Q: What is the target, and where does the binder sit?

A: The target is bacterial thioredoxin, a small protein that reduces disulfide bonds. The site is mostly loops around an exposed tryptophan, with charged residues at its edges. All structures and outcomes here are computed predictions, not measurements.

Q: The target sequence is: MASEAVVEFTEENFEAEVMQADGPVLVDFWAPWCGPCRAIAPMIDQLASENSDKKVGKLNIDEAPGIAQKYGITGIPTLLVFKNGDVEHSFRGGNTTKAALQEALDASL

The starting minibinder, 69 residues long, is: DDVELFKELLEEALEYFRELGIREAEEYFENFREYLEENGEEPEDYRKFLRFIRNVYPREMERFLRRVR

Predicted starting complex, target first:
Amino acid sequence: MASEAVVEFTEENFEAEVMQADGPVLVDFWAPWCGPCRAIAPMIDQLASENSDKKVGKLNIDEAPGIAQKYGITGIPTLLVFKNGDVEHSFRGGNTTKAALQEALDASL
Amino acid sequence: DDVELFKELLEEALEYFRELGIREAEEYFENFREYLEENGEEPEDYRKFLRFIRNVYPREMERFLRRVR
Repeated sequence: MASEAVVEFTEENFEAEVMQADGPVLVDFWAPWCGPCRAIAPMIDQLASENSDKKVGKLNIDEAPGIAQKYGITGIPTLLVFKNGDVEHSFRGGNTTKAALQEALDASL
Repeated sequence: DDVELFKELLEEALEYFRELGIREAEEYFENFREYLEENGEEPEDYRKFLRFIRNVYPREMERFLRRVR
């Protein structure tokens, strides 16, 4: 069962859901063809479930290329933590750990 | 028929990036090929993937495309 806590970010909702959010937002930039992106999906699901007081979601770069280009996504997976419309933390690659992401979310109060 | 042209282009591009030694790009191409084997060959998927590669490796793709045409 897919986690209901994971928000789907799109070009249409990115401004409202991420840029105007009242707290930190974790965005997982991914693509369906990307093996390492799929490998970290369970970790993202867990983070979302465990941090319901924060926003955790995914952005499919195949469907939202404009957002990916705007934030200079030069590799996937890439995870960005936003706060008040700014990128606070950046993680690149499939070796990113749940603990590191949790620390970044906690630090972005 | 567009699929056949995309398949030839994709294979040639992968070999080009292998010649350059850009391992990160090689991995993206290999992941995409595996994805196609599992999910089918849709022309739109090729277009989206090649757009990604062109956006990340614009100079390399420009040189490659000149080489093949």

How do they meet?

A: The binder's Tyr28, Phe32 and Tyr35 in helix 2, and Phe49 and Phe52 in helix 3, gather around target Trp33. Binder Glu24 and Lys48 form salt bridges with target Arg92 and Glu63, respectively.

Q: Each step changes the binder and is compared with the baseline, the best design so far. What does valine 56 to alanine do?

A: It ranks better and becomes the baseline. This helix 3 position still rests against target Thr74, while binder Phe52 gains contact with target Thr74 and Gly75, and binder Asn55 hydrogen-bonds to the backbone of target Ile73. The smaller side chain may let the helix settle closer to that loop.

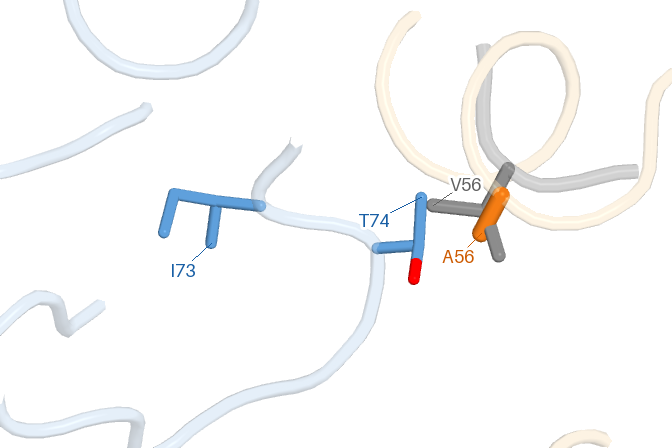
Valine 56 to alanine beside target Ile73 and Thr74, with the old side chain gray, the new one orange and target residues blue. The close-ups each come from a single predicted structure, whose polar contacts are dashed; the description keeps to bonds found in a majority of the models.

Q: What about tyrosine 28 to arginine with phenylalanine 52 to tyrosine?

A: That ranks far worse. Both original rings touch target Trp33, and the variant has no reliably predicted placement. Adding a charge and a hydroxyl to a largely nonpolar patch may be costly, but their effects cannot be separated.

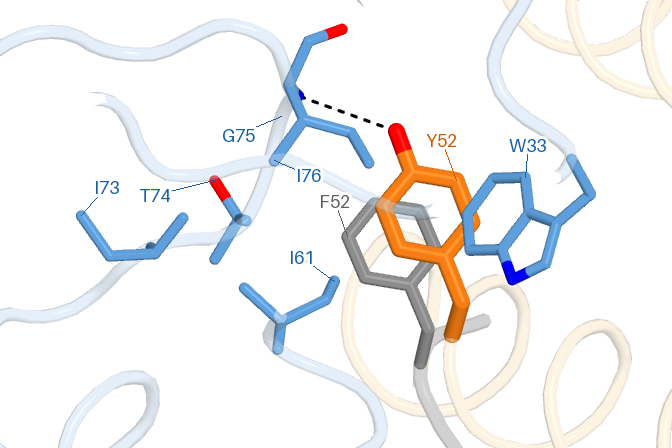
Phenylalanine 52 to tyrosine, with target Trp33, Ile61 and Ile73 through Ile76.

Q: And glutamate 4 to arginine?

A: It ranks about the same, so the baseline stays. Neither side chain at this helix 1 position keeps contact with the target, which probably explains why reversing the charge matters little.

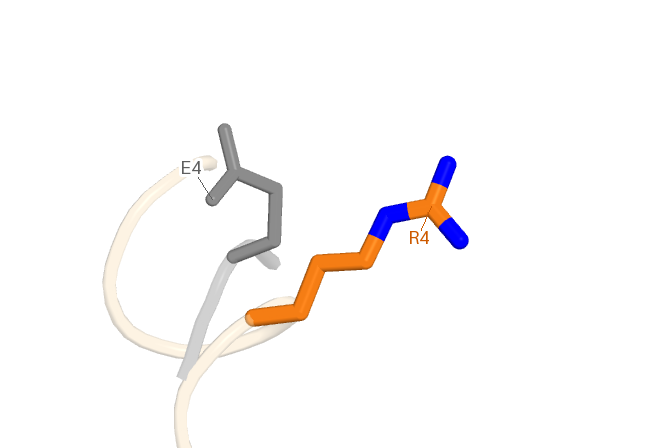
Glutamate 4 to arginine, with no target residue near enough to draw.

Q: How does phenylalanine 32 to tyrosine fare?

A: This step ranks worse. Either ring lies against target Trp33, though binder Asn55 loses its backbone hydrogen bond. The added hydroxyl may be awkward to accommodate in the aromatic cluster.

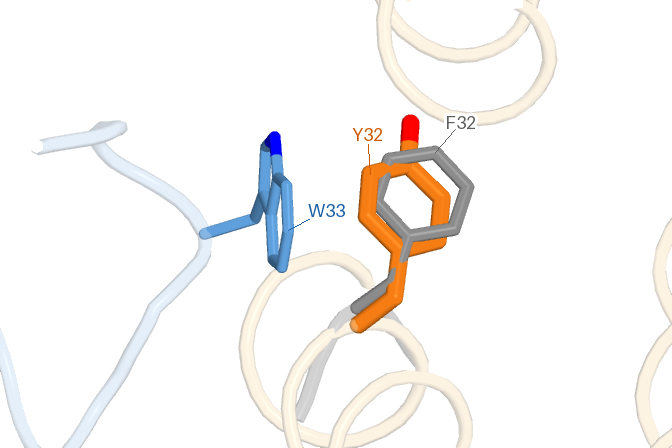
Phenylalanine 32 to tyrosine beside target Trp33.

Q: What happens with phenylalanine 52 to histidine?

A: The design ranks far worse. Histidine keeps target Trp33, Ile61 and Thr74 but loses Gly75 and Ile76, although binder Tyr28 now leans on the latter. A smaller, more polar ring seems a poor fit for this hydrophobic surface.

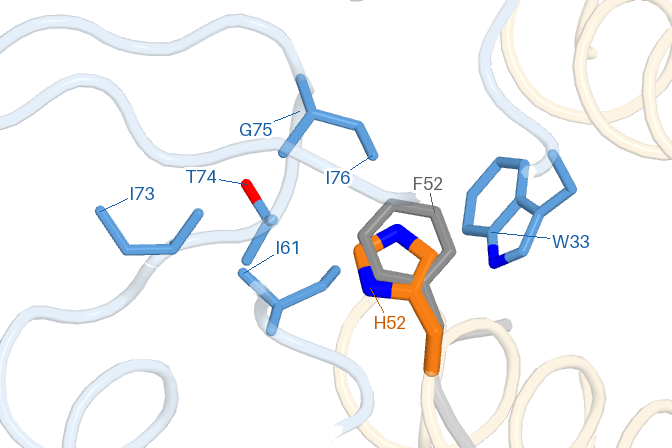
Phenylalanine 52 to histidine among target Trp33, Ile61 and Ile73 through Ile76.

Q: And tyrosine 28 to leucine with tyrosine 35 to isoleucine?

A: Together they rank far worse. Both still touch target Trp33, but Leu28 lacks the hydrogen bond to target Ile76, and Ile35 trades target Pro32 for Gly35. Binder Phe52 and Asn55 also lose contacts, while Glu24 and Asn31 gain some. Branched side chains may replace the flat rings poorly, though neither change is isolated.

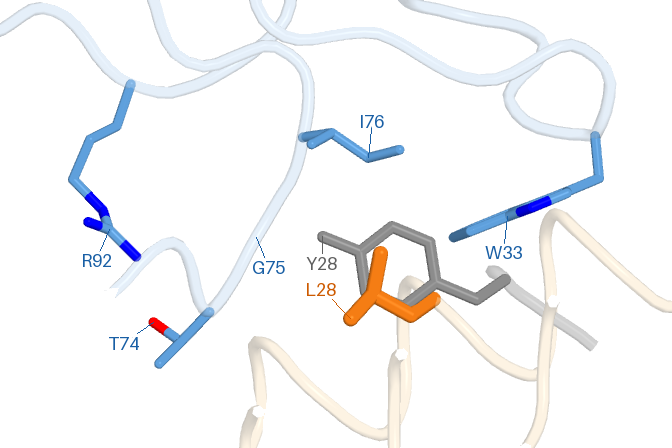
Tyrosine 28 to leucine, with target Trp33, Thr74 through Ile76 and Arg92.

Q: What of asparagine 31 to alanine with tyrosine 35 to methionine?

A: This pair ranks far worse too. In the baseline, helix 2's Asn31 only grazes target Trp33, Gly35 and Pro36, while Tyr35 covers target Pro32 and Trp33. The variant cannot be placed with confidence, so it offers no contacts to explain the drop.

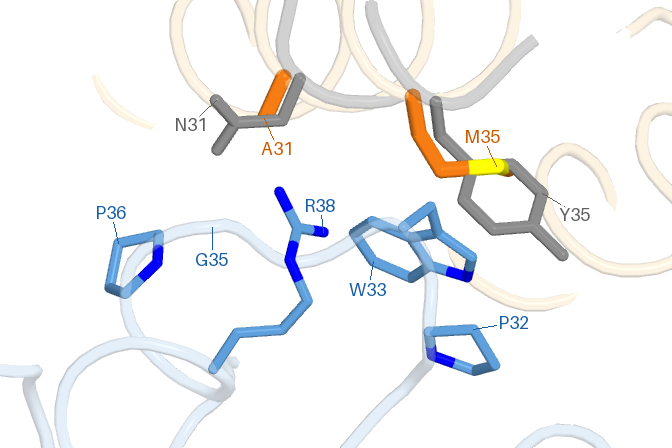
Tyrosine 35 to methionine and asparagine 31 to alanine near target Pro32, Trp33, Gly35 and Pro36.

Q: How about tyrosine 35 to phenylalanine with lysine 48 to tyrosine?

A: It ranks far worse, and the binder sits differently. Phe35 moves to target Gly75 and Ile76. Position 48, in helix 3, leaves the target's acidic Asp62 and Glu63 for Trp33, Ile61, Ile73 and Thr74. The more hydrophobic pair may favor another orientation, but neither change can be blamed alone.

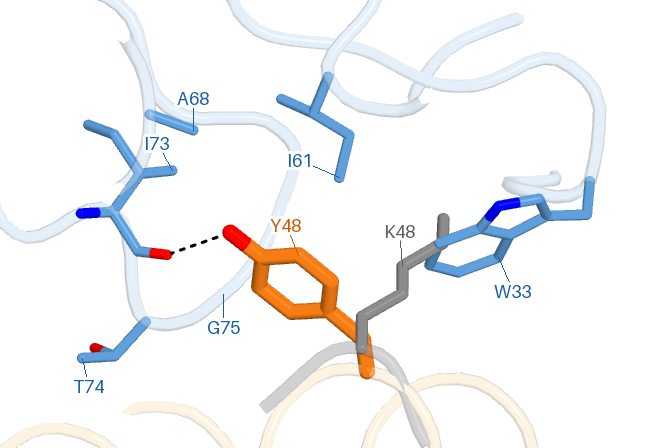
Lysine 48 to tyrosine, with the old binder laid onto the new pose near target Trp33, Ile61, Ile73 and Thr74.

Q: And glutamate 24 to phenylalanine with asparagine 55 to valine?

A: The result ranks far worse. Phe24, in helix 2, loses the salt bridge to target Arg92, and Val55, in helix 3, merely brushes target Ile73 and Thr74 without a hydrogen bond. Together they may leave greasy surface exposed with little packing in return.

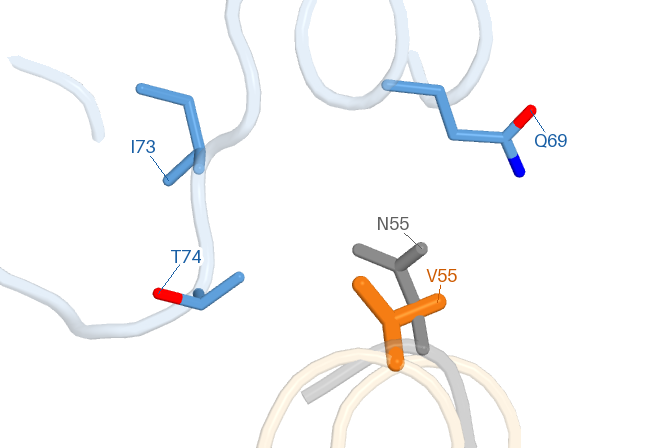
Asparagine 55 to valine near target Gln69, Ile73 and Thr74.

Q: What do lysine 7 to arginine and asparagine 31 to threonine do?

A: They rank better, and both join Ala56 in the baseline. Where asparagine hardly engages, Thr31 sits against target Trp33 and hydrogen-bonds to the backbone of Trp33 and Gly35, although binder Asn55 loses its own bond. Position 7, in helix 1, has no lasting target contact either way. Threonine is thus the likelier contributor, but no variant tests it alone.

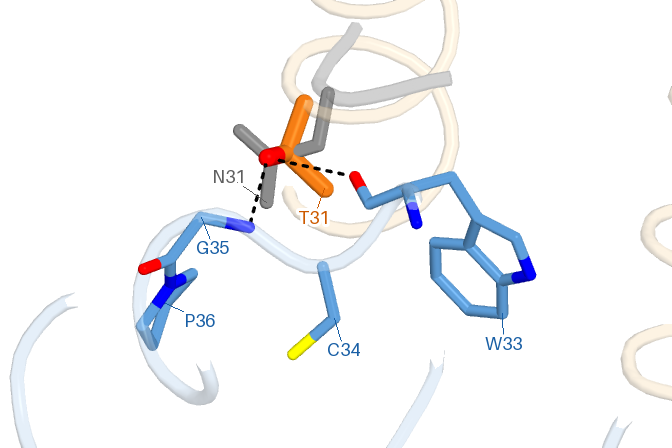
Asparagine 31 to threonine beside target Trp33, Cys34, Gly35 and Pro36.

Q: How does arginine 51 to glutamate compare?

A: It ranks worse. From helix 3, arginine hydrogen-bonds to the backbone of target Asp62 and lies against Pro65, while glutamate holds neither contact. Its negative charge is probably unwelcome beside the target's Asp62 and Glu63.

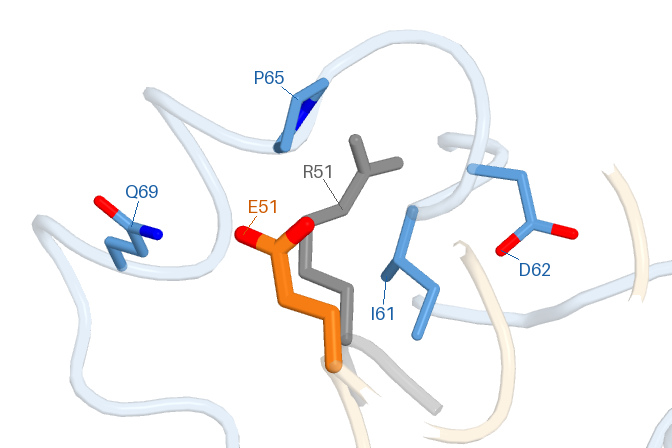
Arginine 51 to glutamate, with target Ile61, Asp62, Pro65 and Gln69.

Q: And tyrosine 28 to phenylalanine with threonine 31 to asparagine?

A: That combination ranks worse. Phe28 touches target Trp33 and Gly75 but has no hydroxyl to bond with Ile76, and Asn31 gives up threonine's backbone bonds. Binder Phe52 also slips off target Ile76. Either change could contribute.

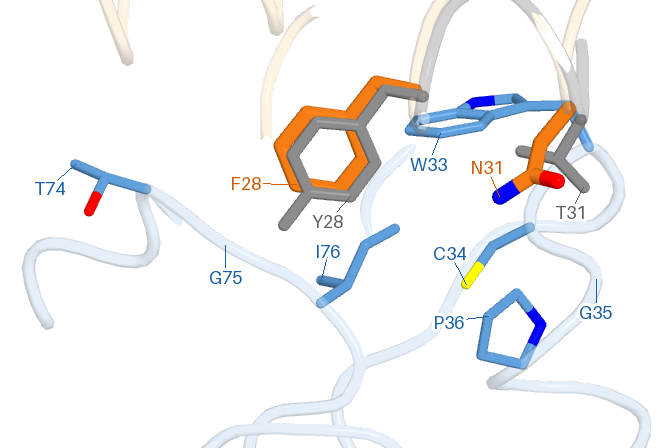
Tyrosine 28 to phenylalanine and threonine 31 to asparagine, with target Trp33 through Pro36 and Thr74 through Ile76.

Q: What about glutamate 4 to arginine with tyrosine 28 to asparagine?

A: It ranks about level, and the baseline stands. Arg4 makes no stable contact. Asn28 leaves target Trp33 and Ile76 to bond with the Thr74 backbone, and binder Glu24 gains hydrogen bonds to target Thr74 and Gly75. These may offset the missing ring, Thr31's lost bond to target Trp33 and Phe52's lost contact with target Gly75 and Ile76.

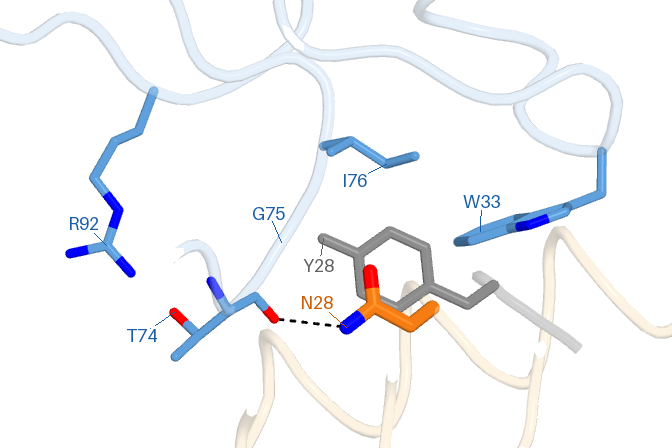
Tyrosine 28 to asparagine near target Trp33, Thr74 through Ile76 and Arg92.

Q: And glutamate 24 to aspartate with lysine 48 to histidine?

A: The ranking is essentially unchanged, so neither is kept. The shorter Asp24 no longer holds target Arg92, and His48 retains target Asp62 but loses Glu63. Both salt bridges appear dispensable, perhaps because water competes for these charges.

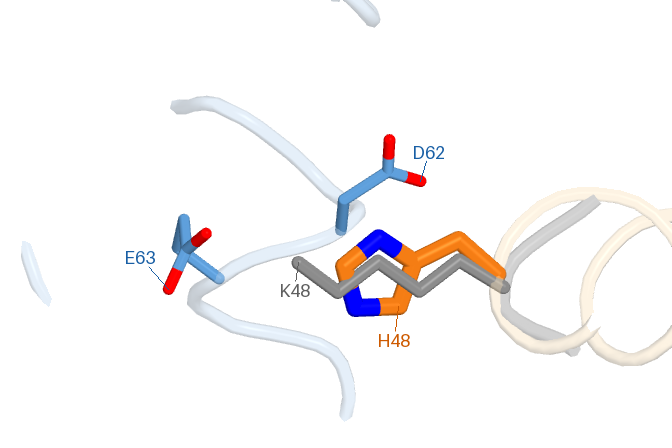
Lysine 48 to histidine beside target Asp62 and Glu63.

Q: How does tyrosine 28 to histidine fare?

A: It ranks far worse. Histidine keeps the contact with target Trp33 and the bond to the Ile76 backbone, and adds packing against Gly75 and Ile76. Binder Phe52 loses target Ile76, but that also happens with Asn28, so the contacts do not explain this result.

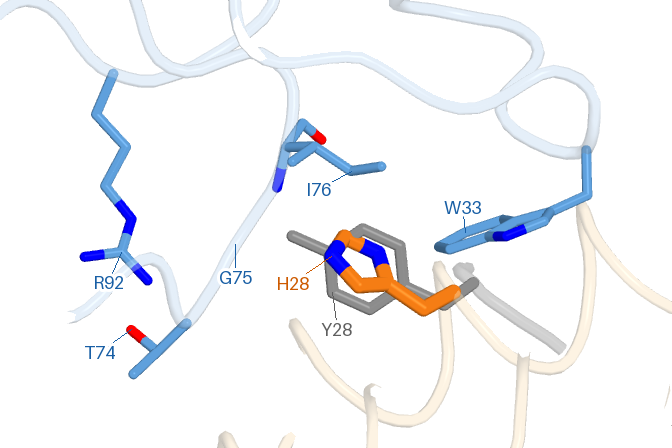
Tyrosine 28 to histidine, with target Trp33, Thr74 through Ile76 and Arg92.

Q: And tyrosine 28 to asparagine alone?

A: It ranks about the same, and tyrosine stays. Asn28 again exchanges target Trp33 and Ile76 for the Thr74 backbone, with the same gains and losses elsewhere. This alternative polar network therefore seems not to depend on binder Arg4.

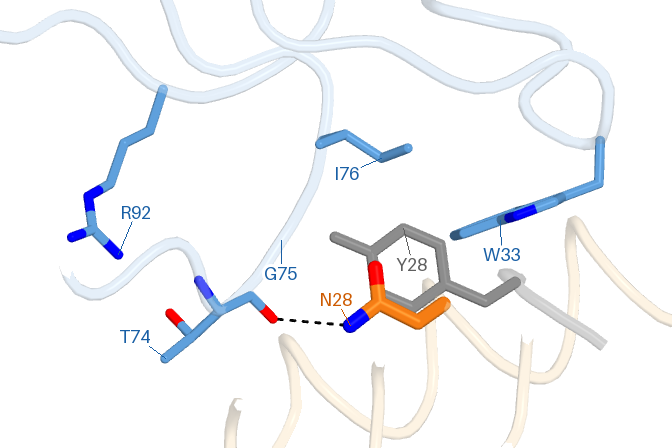
Tyrosine 28 to asparagine beside target Trp33, Thr74 through Ile76 and Arg92.

Q: Which design is best overall?

A: The one carrying valine 56 to alanine, lysine 7 to arginine and asparagine 31 to threonine. It ranks far better than the start, and its interface is confidently predicted.

Its sequence is: DDVELFRELLEEALEYFRELGIREAEEYFETFREYLEENGEEPEDYRKFLRFIRNAYPREMERFLRRVR

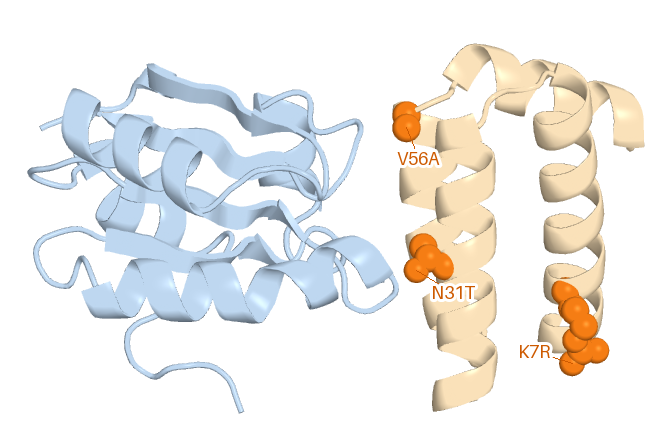
The final complex, with the target pale blue, the binder pale orange and side chains that differ from the start as orange spheres.

Q: What does this target want from a binder?

A: The predictions favor an aromatic cluster around target Trp33, made of binder Tyr28, Phe32, Tyr35, Phe49 and Phe52. Positions 32 and 52 prefer phenylalanine to the more polar rings tried. Every design replacing Tyr35 ranks far worse, though each carries a second change. Position 28 accepts tyrosine or asparagine, but not histidine.

Around that core, they favor small alanine at 56 against target Thr74, arginine at 51 reaching the target's Asp62 backbone, and probably threonine at 31 bonding to the backbone of target Trp33 and Gly35. The salt bridges from positions 24 and 48 seem optional, although paired changes that put phenylalanine or tyrosine there fare badly. The predictions argue against adding polarity at 32 or 52, or placing a negative charge at 51 beside the target's acidic edge.